Designing a small binder for a Corynebacterium dUTP diphosphatase

How does a small protein hold on to a surface made of strands and loops, where greasy and charged groups sit side by side? This site on a dUTP diphosphatase from an unclassified Corynebacterium offers backbone groups for hydrogen bonding, a nonpolar leucine and proline, and positively charged lysine and arginine side chains. A binder must cover the nonpolar parts while making up for the water it strips from the polar ones.

The target sequence is MRITITLDPGALPPRQATPGAAAHDLHALTDATILPGRVAKIHTGVHLGLPDHHHAYILSRSGLASGGVWVANAPGLIDPDYRGEICVLLYNSTNYKYQIAAGDRVAQLQLPRCLHPEFAVVDELDETVRGSRGFGSTGTGQAVTVR

The starting binder, 72 residues long, is MDERIEKIEYYPPDPSLAIVLKSGRALLVAAEKKDGEEYLQVYKEKEGAYSAVKKVKTLEELDKALNKQINQ

Computed backbone of the complex, before any changes:
């Protein structure tokens, strides 16, 4: 699939961190500093020509998030018809100002396929082995048998 | 204090001073060192991001730089 983009002067195109990576890094267009406890709008200079029925997500990079800086509205949804600049809202949860240099990787862009379901409301869901068990149900290795 | 200033916030770890104006605009002054040069960096705020606008080395230069930004 070919996705068209335009780049403002000085912008870097989205780049995969490794071959086959699920997402592409977005880079800051300019220097920016974020004060403690504040959200800043970071310009990337990237504009996407998304095809119909394809959207994009703006996601936090794990390295930044572990250091206390993350995308405030993640996953940031980019609709297929949006042609404006991709901007990243970064939140600084630390007690120190956070300095971004132009070209720094500030977020990642993911282009999933979207489904357009019709939802059918029912009285009961089908039975499965997992059932309503969620978090932590696989930790013991012993299955709960349902009939 | 200049009557156009609403508050000054001090961030000791950096150190830096954020100057919040009654208009809603903000400036930041930070002590910085680059390539062996020590200076005060003045920043202006836009959309939550602070961008460098002037480096200064004296209080007179700082006063001029701040007034220029406040008067814009």
């Amino acid at each position: 699939m070919r996705i068209t983009i335009t780049l403002d002067p000085g912008a870097l195109p989205p780049r995969q961190a490794t071959p086959g990576a699920a997402a592409h890094d977005l880079h800051a267009l300019t220097d920016a500093t974020i004060l403690p406890g504040r959200v800043a709008k970071i310009h990337t200079g990237v504009h996407l020509g998304l095809p119909d029925h394809h959207h994009a997500y703006i996601l936090s990079r794990s390295g930044l998030a572990s250091g206390g800086v993350w995308v405030a509205n993640a996953p940031g949804l980019i609709d297929p018809d949006y042609r404006g600049e991709i901007c990243v809202l970064l939140y600084n949860s630390t007690n120190y100002k956070y300095q971004i240099a132009a070209g720094d990787r500030v977020a990642q862009l993911q282009l999933p396929r979207c489904l357009h379901p019709e939802f059918a409301v029912v009285d009961e869901l089908d039975e499965t082995v997992r059932g309503s068990r969620g978090f932590g149900s696989t930790g013991t290795g012993q299955a709960v048998t349902v009939r | 204090m200049d009557e156009r200033i609403e508050k000054i916030e001090y961030y000791p770890p950096d150190p830096s001073l954020a100057i919040v104006l009654k208009s809603g605009r903000a400036l930041l002054v930070a002590a910085e060192k680059k390539d062996g040069e020590e200076y005060l960096q003045v920043y202006k705020e836009k959309e939550g991001a602070y961008s460098a606008v002037k480096k200064v080395k004296t209080l007179e230069e700082l006063d001029k730089a701040l007034n220029k930004q406040i008067n814009q």

All structures and changes in binding described here come from computation, and none has been measured.

In the starting model, binder Y50 pairs its backbone with target T33, and binder E47 does the same with target K41. Binder Y11, L28 and Y50 gather around target L35, while binder E9, D14 and E47 form salt bridges with target R38, K97 and K41, respectively. Every replacement below is made in the binder and compared with the best design so far.

Suppose we introduce A49I and Y50F. What happens to binding? It is predicted to fall sharply. A49, on the binder's fifth strand, only grazes target A32, T33, A40, K41 and I42, while its neighbor Y50 lies against target T33 and L35. The variant has no reliable modelled placement, so its contacts cannot be read. Isoleucine may crowd the space beside the paired backbones, or the loss of the tyrosine hydroxyl may matter. Neither replacement is kept.

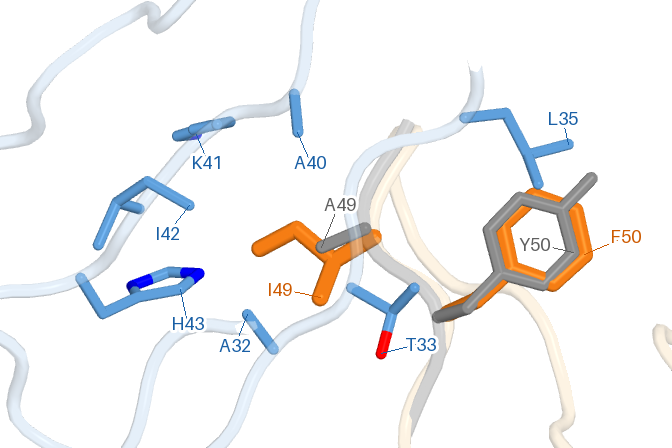
A49I and Y50F near target T33, L35 and K41, with old side chains in gray, new ones in orange and target residues in blue. In every panel, a dashed line is a polar contact in that particular model; the text counts only contacts that most of the models share.

Does I70M make the association less stable? No, it is predicted to become more stable. Position 70 lies in the binder's helix, and neither the branched isoleucine nor the more flexible methionine keeps steady contact with the target. The contacts therefore do not explain the gain, though an effect on the binder's own packing is possible. M70 is carried forward.

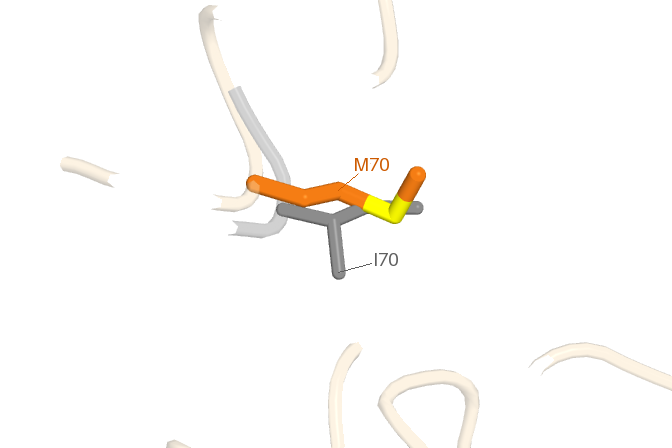
I70M, with no target residue close enough to be drawn.

Is D14S predicted to strengthen or weaken binding? It is predicted to weaken it. From a binder loop, D14 rests against target K97, hydrogen bonds to its backbone and pairs with its positive charge. Serine is shorter and neutral, and the model no longer settles on a dependable arrangement. The aspartate's charge and its ability to accept hydrogen bonds probably suit this lysine better, and D14 stays.

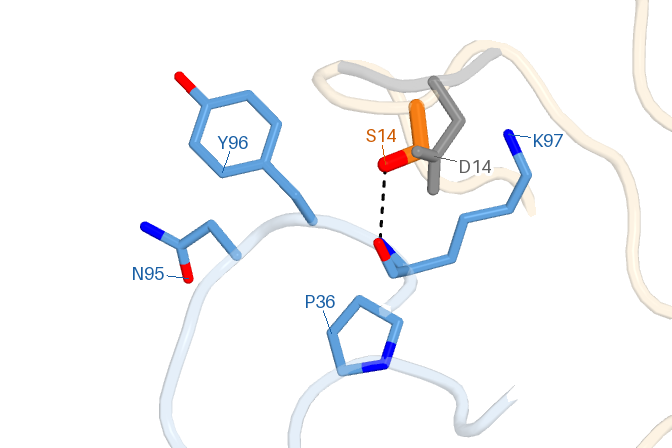
D14S beside target P36, N95, Y96 and K97.

In which direction do Y11G and E32N push binding? Steeply downward, by prediction. Y11, on the binder's first strand, covers target L35 and P36, whereas E32, on the third, only brushes target K97 and Q99. How the variant would sit is uncertain. Glycine removes the whole ring and tends to loosen a strand, making it the likelier cause, but the charge lost at 32 could contribute. Both replacements are dropped.

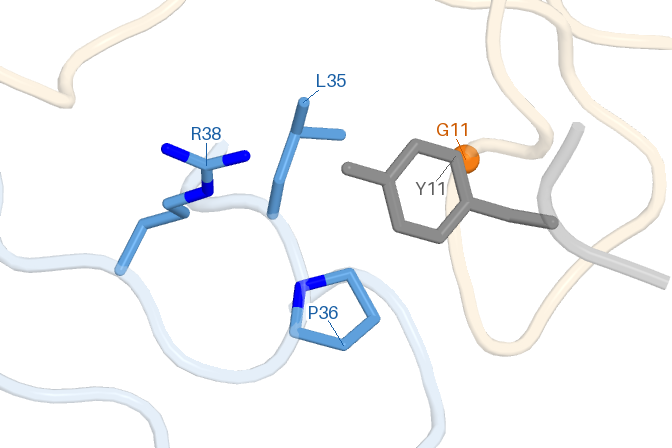
Y11G near target L35, P36 and R38, with the variant laid onto the earlier design's pose.

How does the variant with L28F and A49S compare with the best design so far? Its predicted affinity falls far short. L28, on the binder's third strand, nestles against target L35, and A49 lightly touches the target strands. No trustworthy complex emerges. Phenylalanine may be too bulky for the group surrounding L35, or serine may bring a hydroxyl into a close space without a partner. L28 and A49 remain.

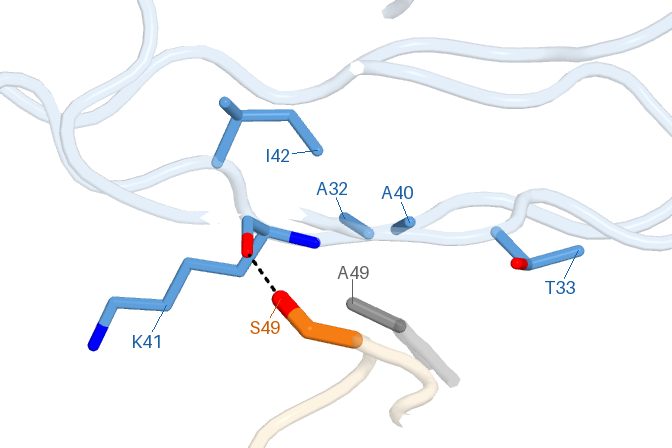
A49S facing target A32, T33, A40, K41 and I42.

Does the variant with E9D and Y50W show enhanced affinity? No, predicted affinity is greatly diminished. E9 reaches from the binder's first strand to target R38, and aspartate keeps that charge on a shorter arm. Tryptophan keeps an aromatic surface at 50 but asks for more room beside target T33 and L35. With no convincing placement to inspect, either lost reach or added bulk could be responsible, and neither replacement is kept.

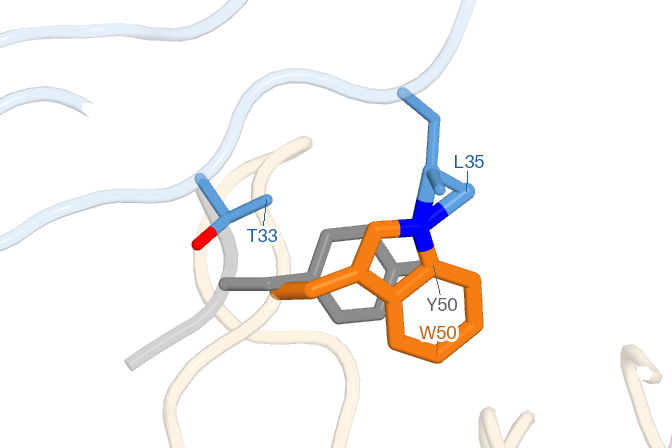
Y50W beside target T33 and L35.

Now take Y11F together with P13K. What happens to binding? It is predicted to increase. F11 covers target L35 and P36 as tyrosine did, so the hydroxyl appears dispensable on this nonpolar patch. In the adjoining binder loop, P13 touched target Y96, and the longer K13 lies against both N95 and Y96. Binder D14 also gains contact with Y96, although it loses its salt bridge to target K97. Broader loop contact may explain the gain, but the credit cannot be divided, and both replacements are carried forward.

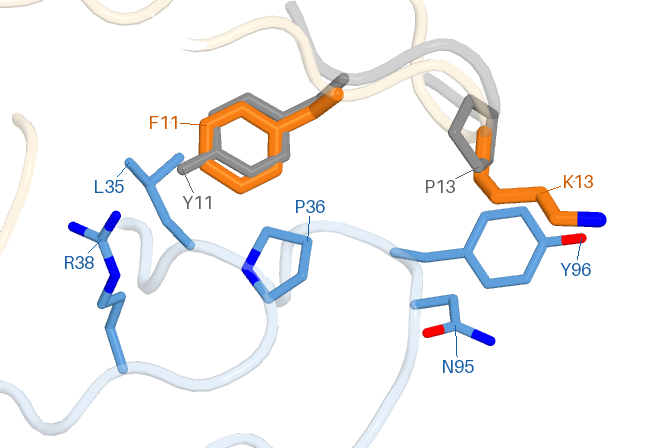
Y11F and P13K near target L35, P36, R38, N95 and Y96.

Do F11W and A49V make the association less stable? Yes, it is predicted to be much less stable. Tryptophan enlarges the ring that sits on target L35 and P36, and valine adds a branch where alanine just meets target T33, K41 and their neighbors. The model cannot place this variant with confidence, and crowding at either position is plausible. Isoleucine, serine and valine at 49 have each accompanied a large loss, though always with another replacement. F11 and A49 stay.

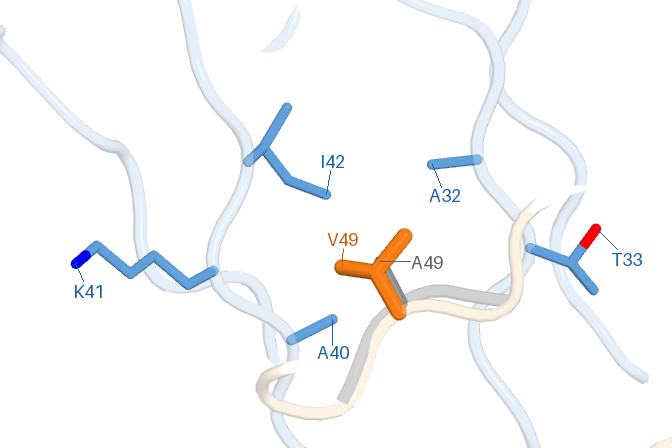
A49V facing target A32, T33, A40, K41 and I42.

Are F11V and Y50Q predicted to strengthen or weaken binding? They are predicted to weaken it greatly. Both remove rings that lie against target L35, leaving a small nonpolar side chain at 11 and a polar one at 50. The resulting arrangement is unresolved. A reasonable inference is that too little surface remains to cover the leucine, and the variant is set aside.

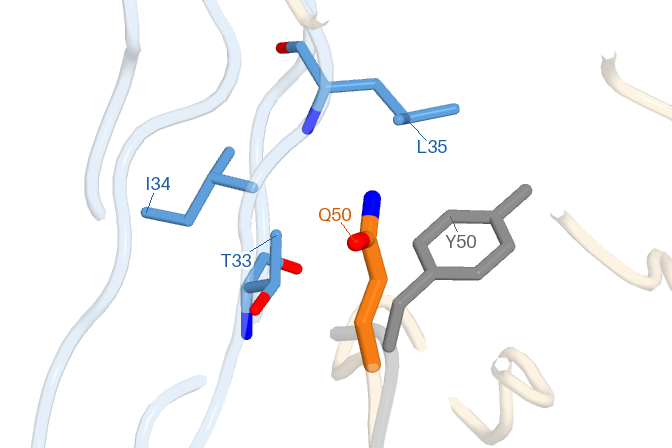
Y50Q near target T33, I34 and L35, with the variant laid onto the earlier design's pose.

In which direction do A18L and A30S push binding? Hardly anywhere, as predicted binding stays about the same. On the binder's second strand, L18 packs against target L35, which alanine scarcely reached. On the third, S30 turns a glancing contact with target K97 into a hydrogen bond. New contacts need not bring a net gain, perhaps because ordering side chains and displacing water have costs of their own. Neither replacement is adopted.

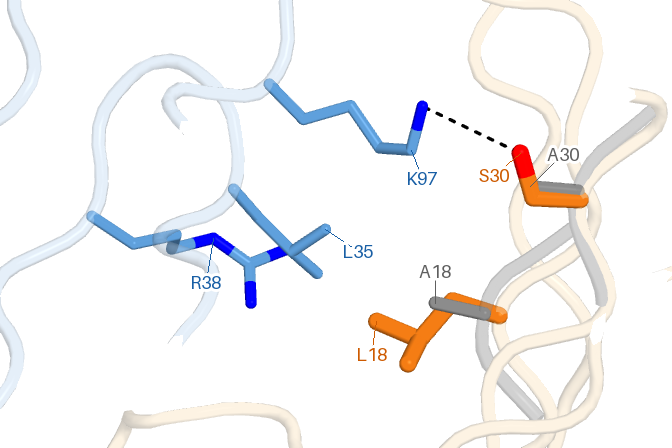
A18L and A30S near target L35, R38 and K97.

How does the variant with K13I and Y43K compare with the best design so far? It falls short in predicted affinity. I13 still touches target N95 and Y96. On the binder's fourth strand, Y43 hydrogen bonded to target Q99, whereas K43 bonds to target T33. Target K97 also changes partners, gaining a backbone hydrogen bond and a salt bridge with binder D14 and losing the salt bridge that binder E32 makes in the best design so far. Giving up the tyrosine and its Q99 bond may be the cost, though isoleucine could share the blame. Both replacements are dropped.

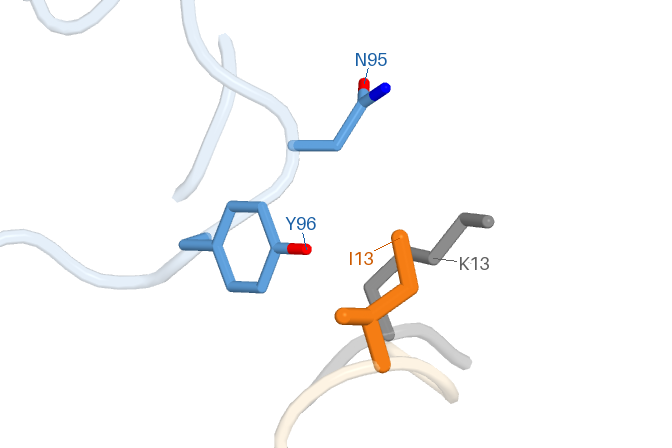
K13I beside target N95 and Y96.

Does E32A show enhanced affinity? No, predicted affinity is diminished. Binder E32 forms a salt bridge with target K97, and alanine has no lasting contact with the target. Binder D14 takes up a salt bridge to that lysine, apparently without making up the loss. This single replacement suggests that negative charge near K97 is useful, and E32 stays.

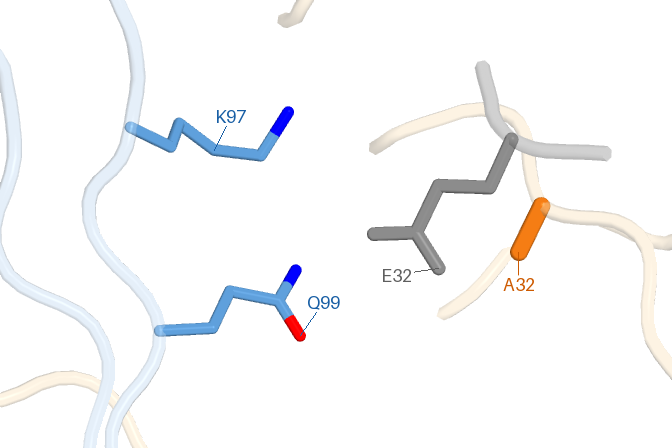
E32A near target K97 and Q99.

Suppose we introduce Y43D and E47Q. What happens to binding? The prediction is a large decrease. Binder E47, in a loop, pairs backbones with target K41, lies against it, forms a salt bridge with it and hydrogen bonds to target H43. Glutamine has a similar shape but no charge, while aspartate at binder position 43 may be too short to reach target Q99. No clear binding arrangement survives to tell these explanations apart, so Y43 and E47 remain.

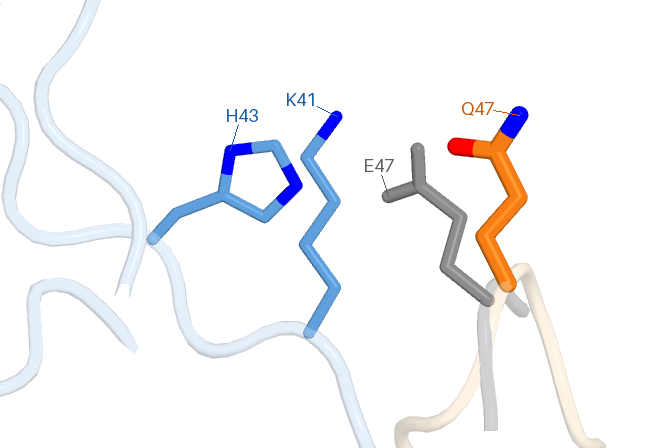
E47Q near target K41 and H43, with the variant laid onto the earlier design's pose.

Does V20H make the association less stable? No, predicted stability is about the same. Neither valine nor histidine at this position on the binder's second strand holds a contact with the target, which fits the lack of effect. V20 is retained.

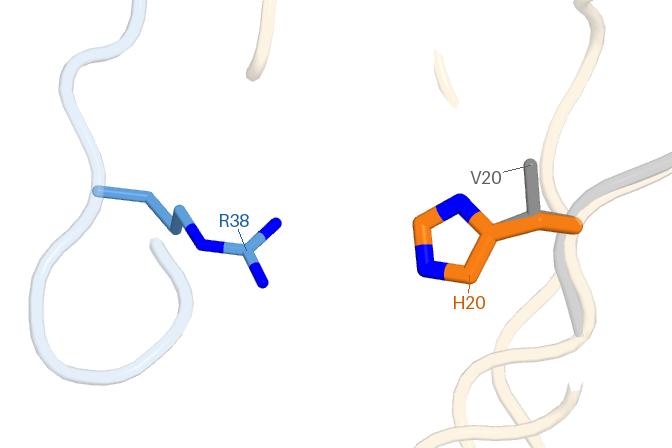
V20H with target R38 nearby.

Is Y50E predicted to strengthen or weaken binding? It is predicted to weaken it severely. Glutamate could in principle keep the backbone hydrogen bonding to target T33, but it substitutes a charge for the ring lying on T33 and L35, and the model finds no secure placement. Because this replacement comes alone, it shows that the side chain at 50 matters to the prediction. Since variants containing phenylalanine, tryptophan and glutamine also fared badly, tyrosine's particular size and chemistry may suit this spot. Y50 stays.

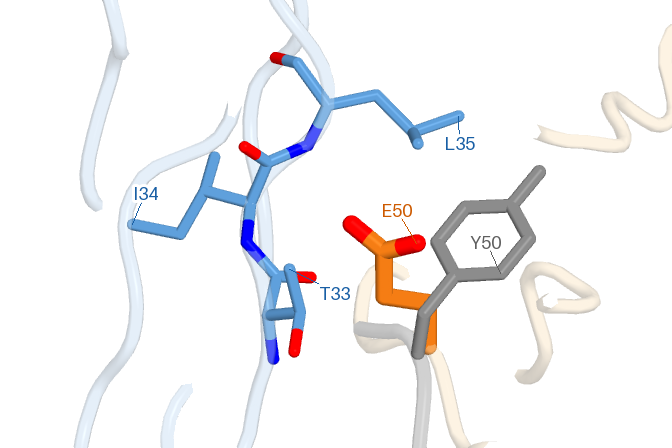
Y50E beside target T33, I34 and L35.

In which direction do S16D and S51H push binding? Upward, by prediction. S16, on the binder's second strand, had no steady partner, but D16 rests against target K97 and forms a salt bridge with it. Binder D14 regains its own bridge to that lysine, while binder E32 loses one. On the fifth strand, S51 barely reached target D31, whereas H51 hydrogen bonds to its backbone and packs against target A32. Either new interaction could account for the gain, and both replacements are kept.

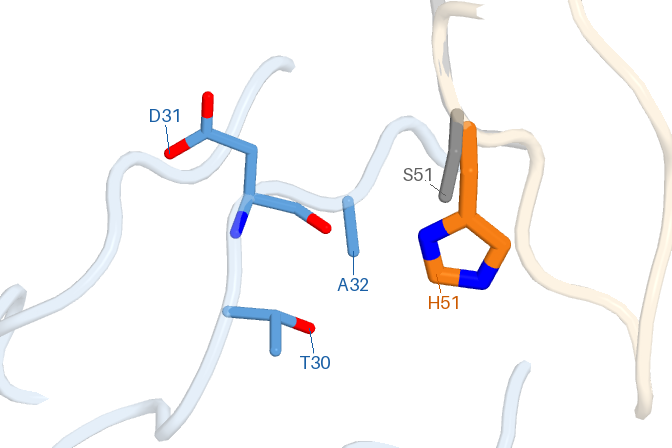
S51H near target T30, D31 and A32.

The best design overall carries Y11F, P13K, S16D, S51H and I70M. It is predicted to bind far better than the starting design, with a confidently modelled interface.

Its sequence is MDERIEKIEYFPKDPDLAIVLKSGRALLVAAEKKDGEEYLQVYKEKEGAYHAVKKVKTLEELDKALNKQMNQ

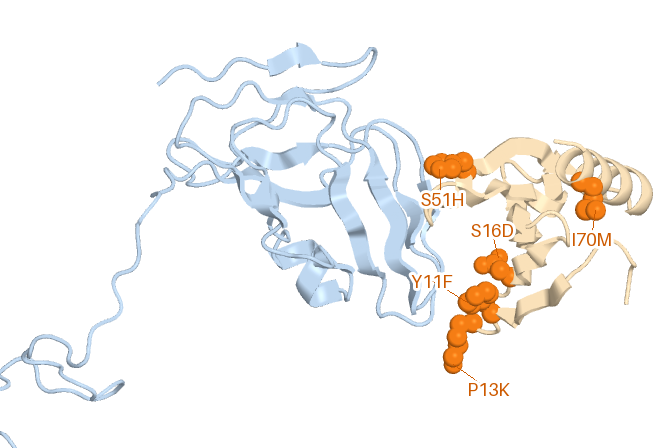
The final complex, with the target in pale blue, the binder in pale orange and side chains that differ from the start as orange spheres.

What, then, does this target want from a binder? The predictions favor backbone pairing with target T33 and K41, supplied by binder Y50 and E47, with a small alanine at 49. They favor nonpolar cover for target L35 and P36, with a phenylalanine-sized ring at 11, leucine at 28 and tyrosine at 50. They also favor acidic partners for the target's positive charges: E9 for R38, E47 for K41, and D14 and D16 for K97, which paired with E32 in an earlier design. Around the edges, binder K13 lies on target N95 and Y96, Y43 bonds to target Q99, and H51 reaches the backbone of target D31.

The predictions argue most directly against a charged glutamate at 50 and against removing the acids near K97. Enlarging 49, changing the ring size at 11, and shortening or neutralizing the other acids also look risky, though that evidence comes from paired replacements. An added contact does not guarantee a predicted gain, and a residue away from the interface, such as M70, can still bring one.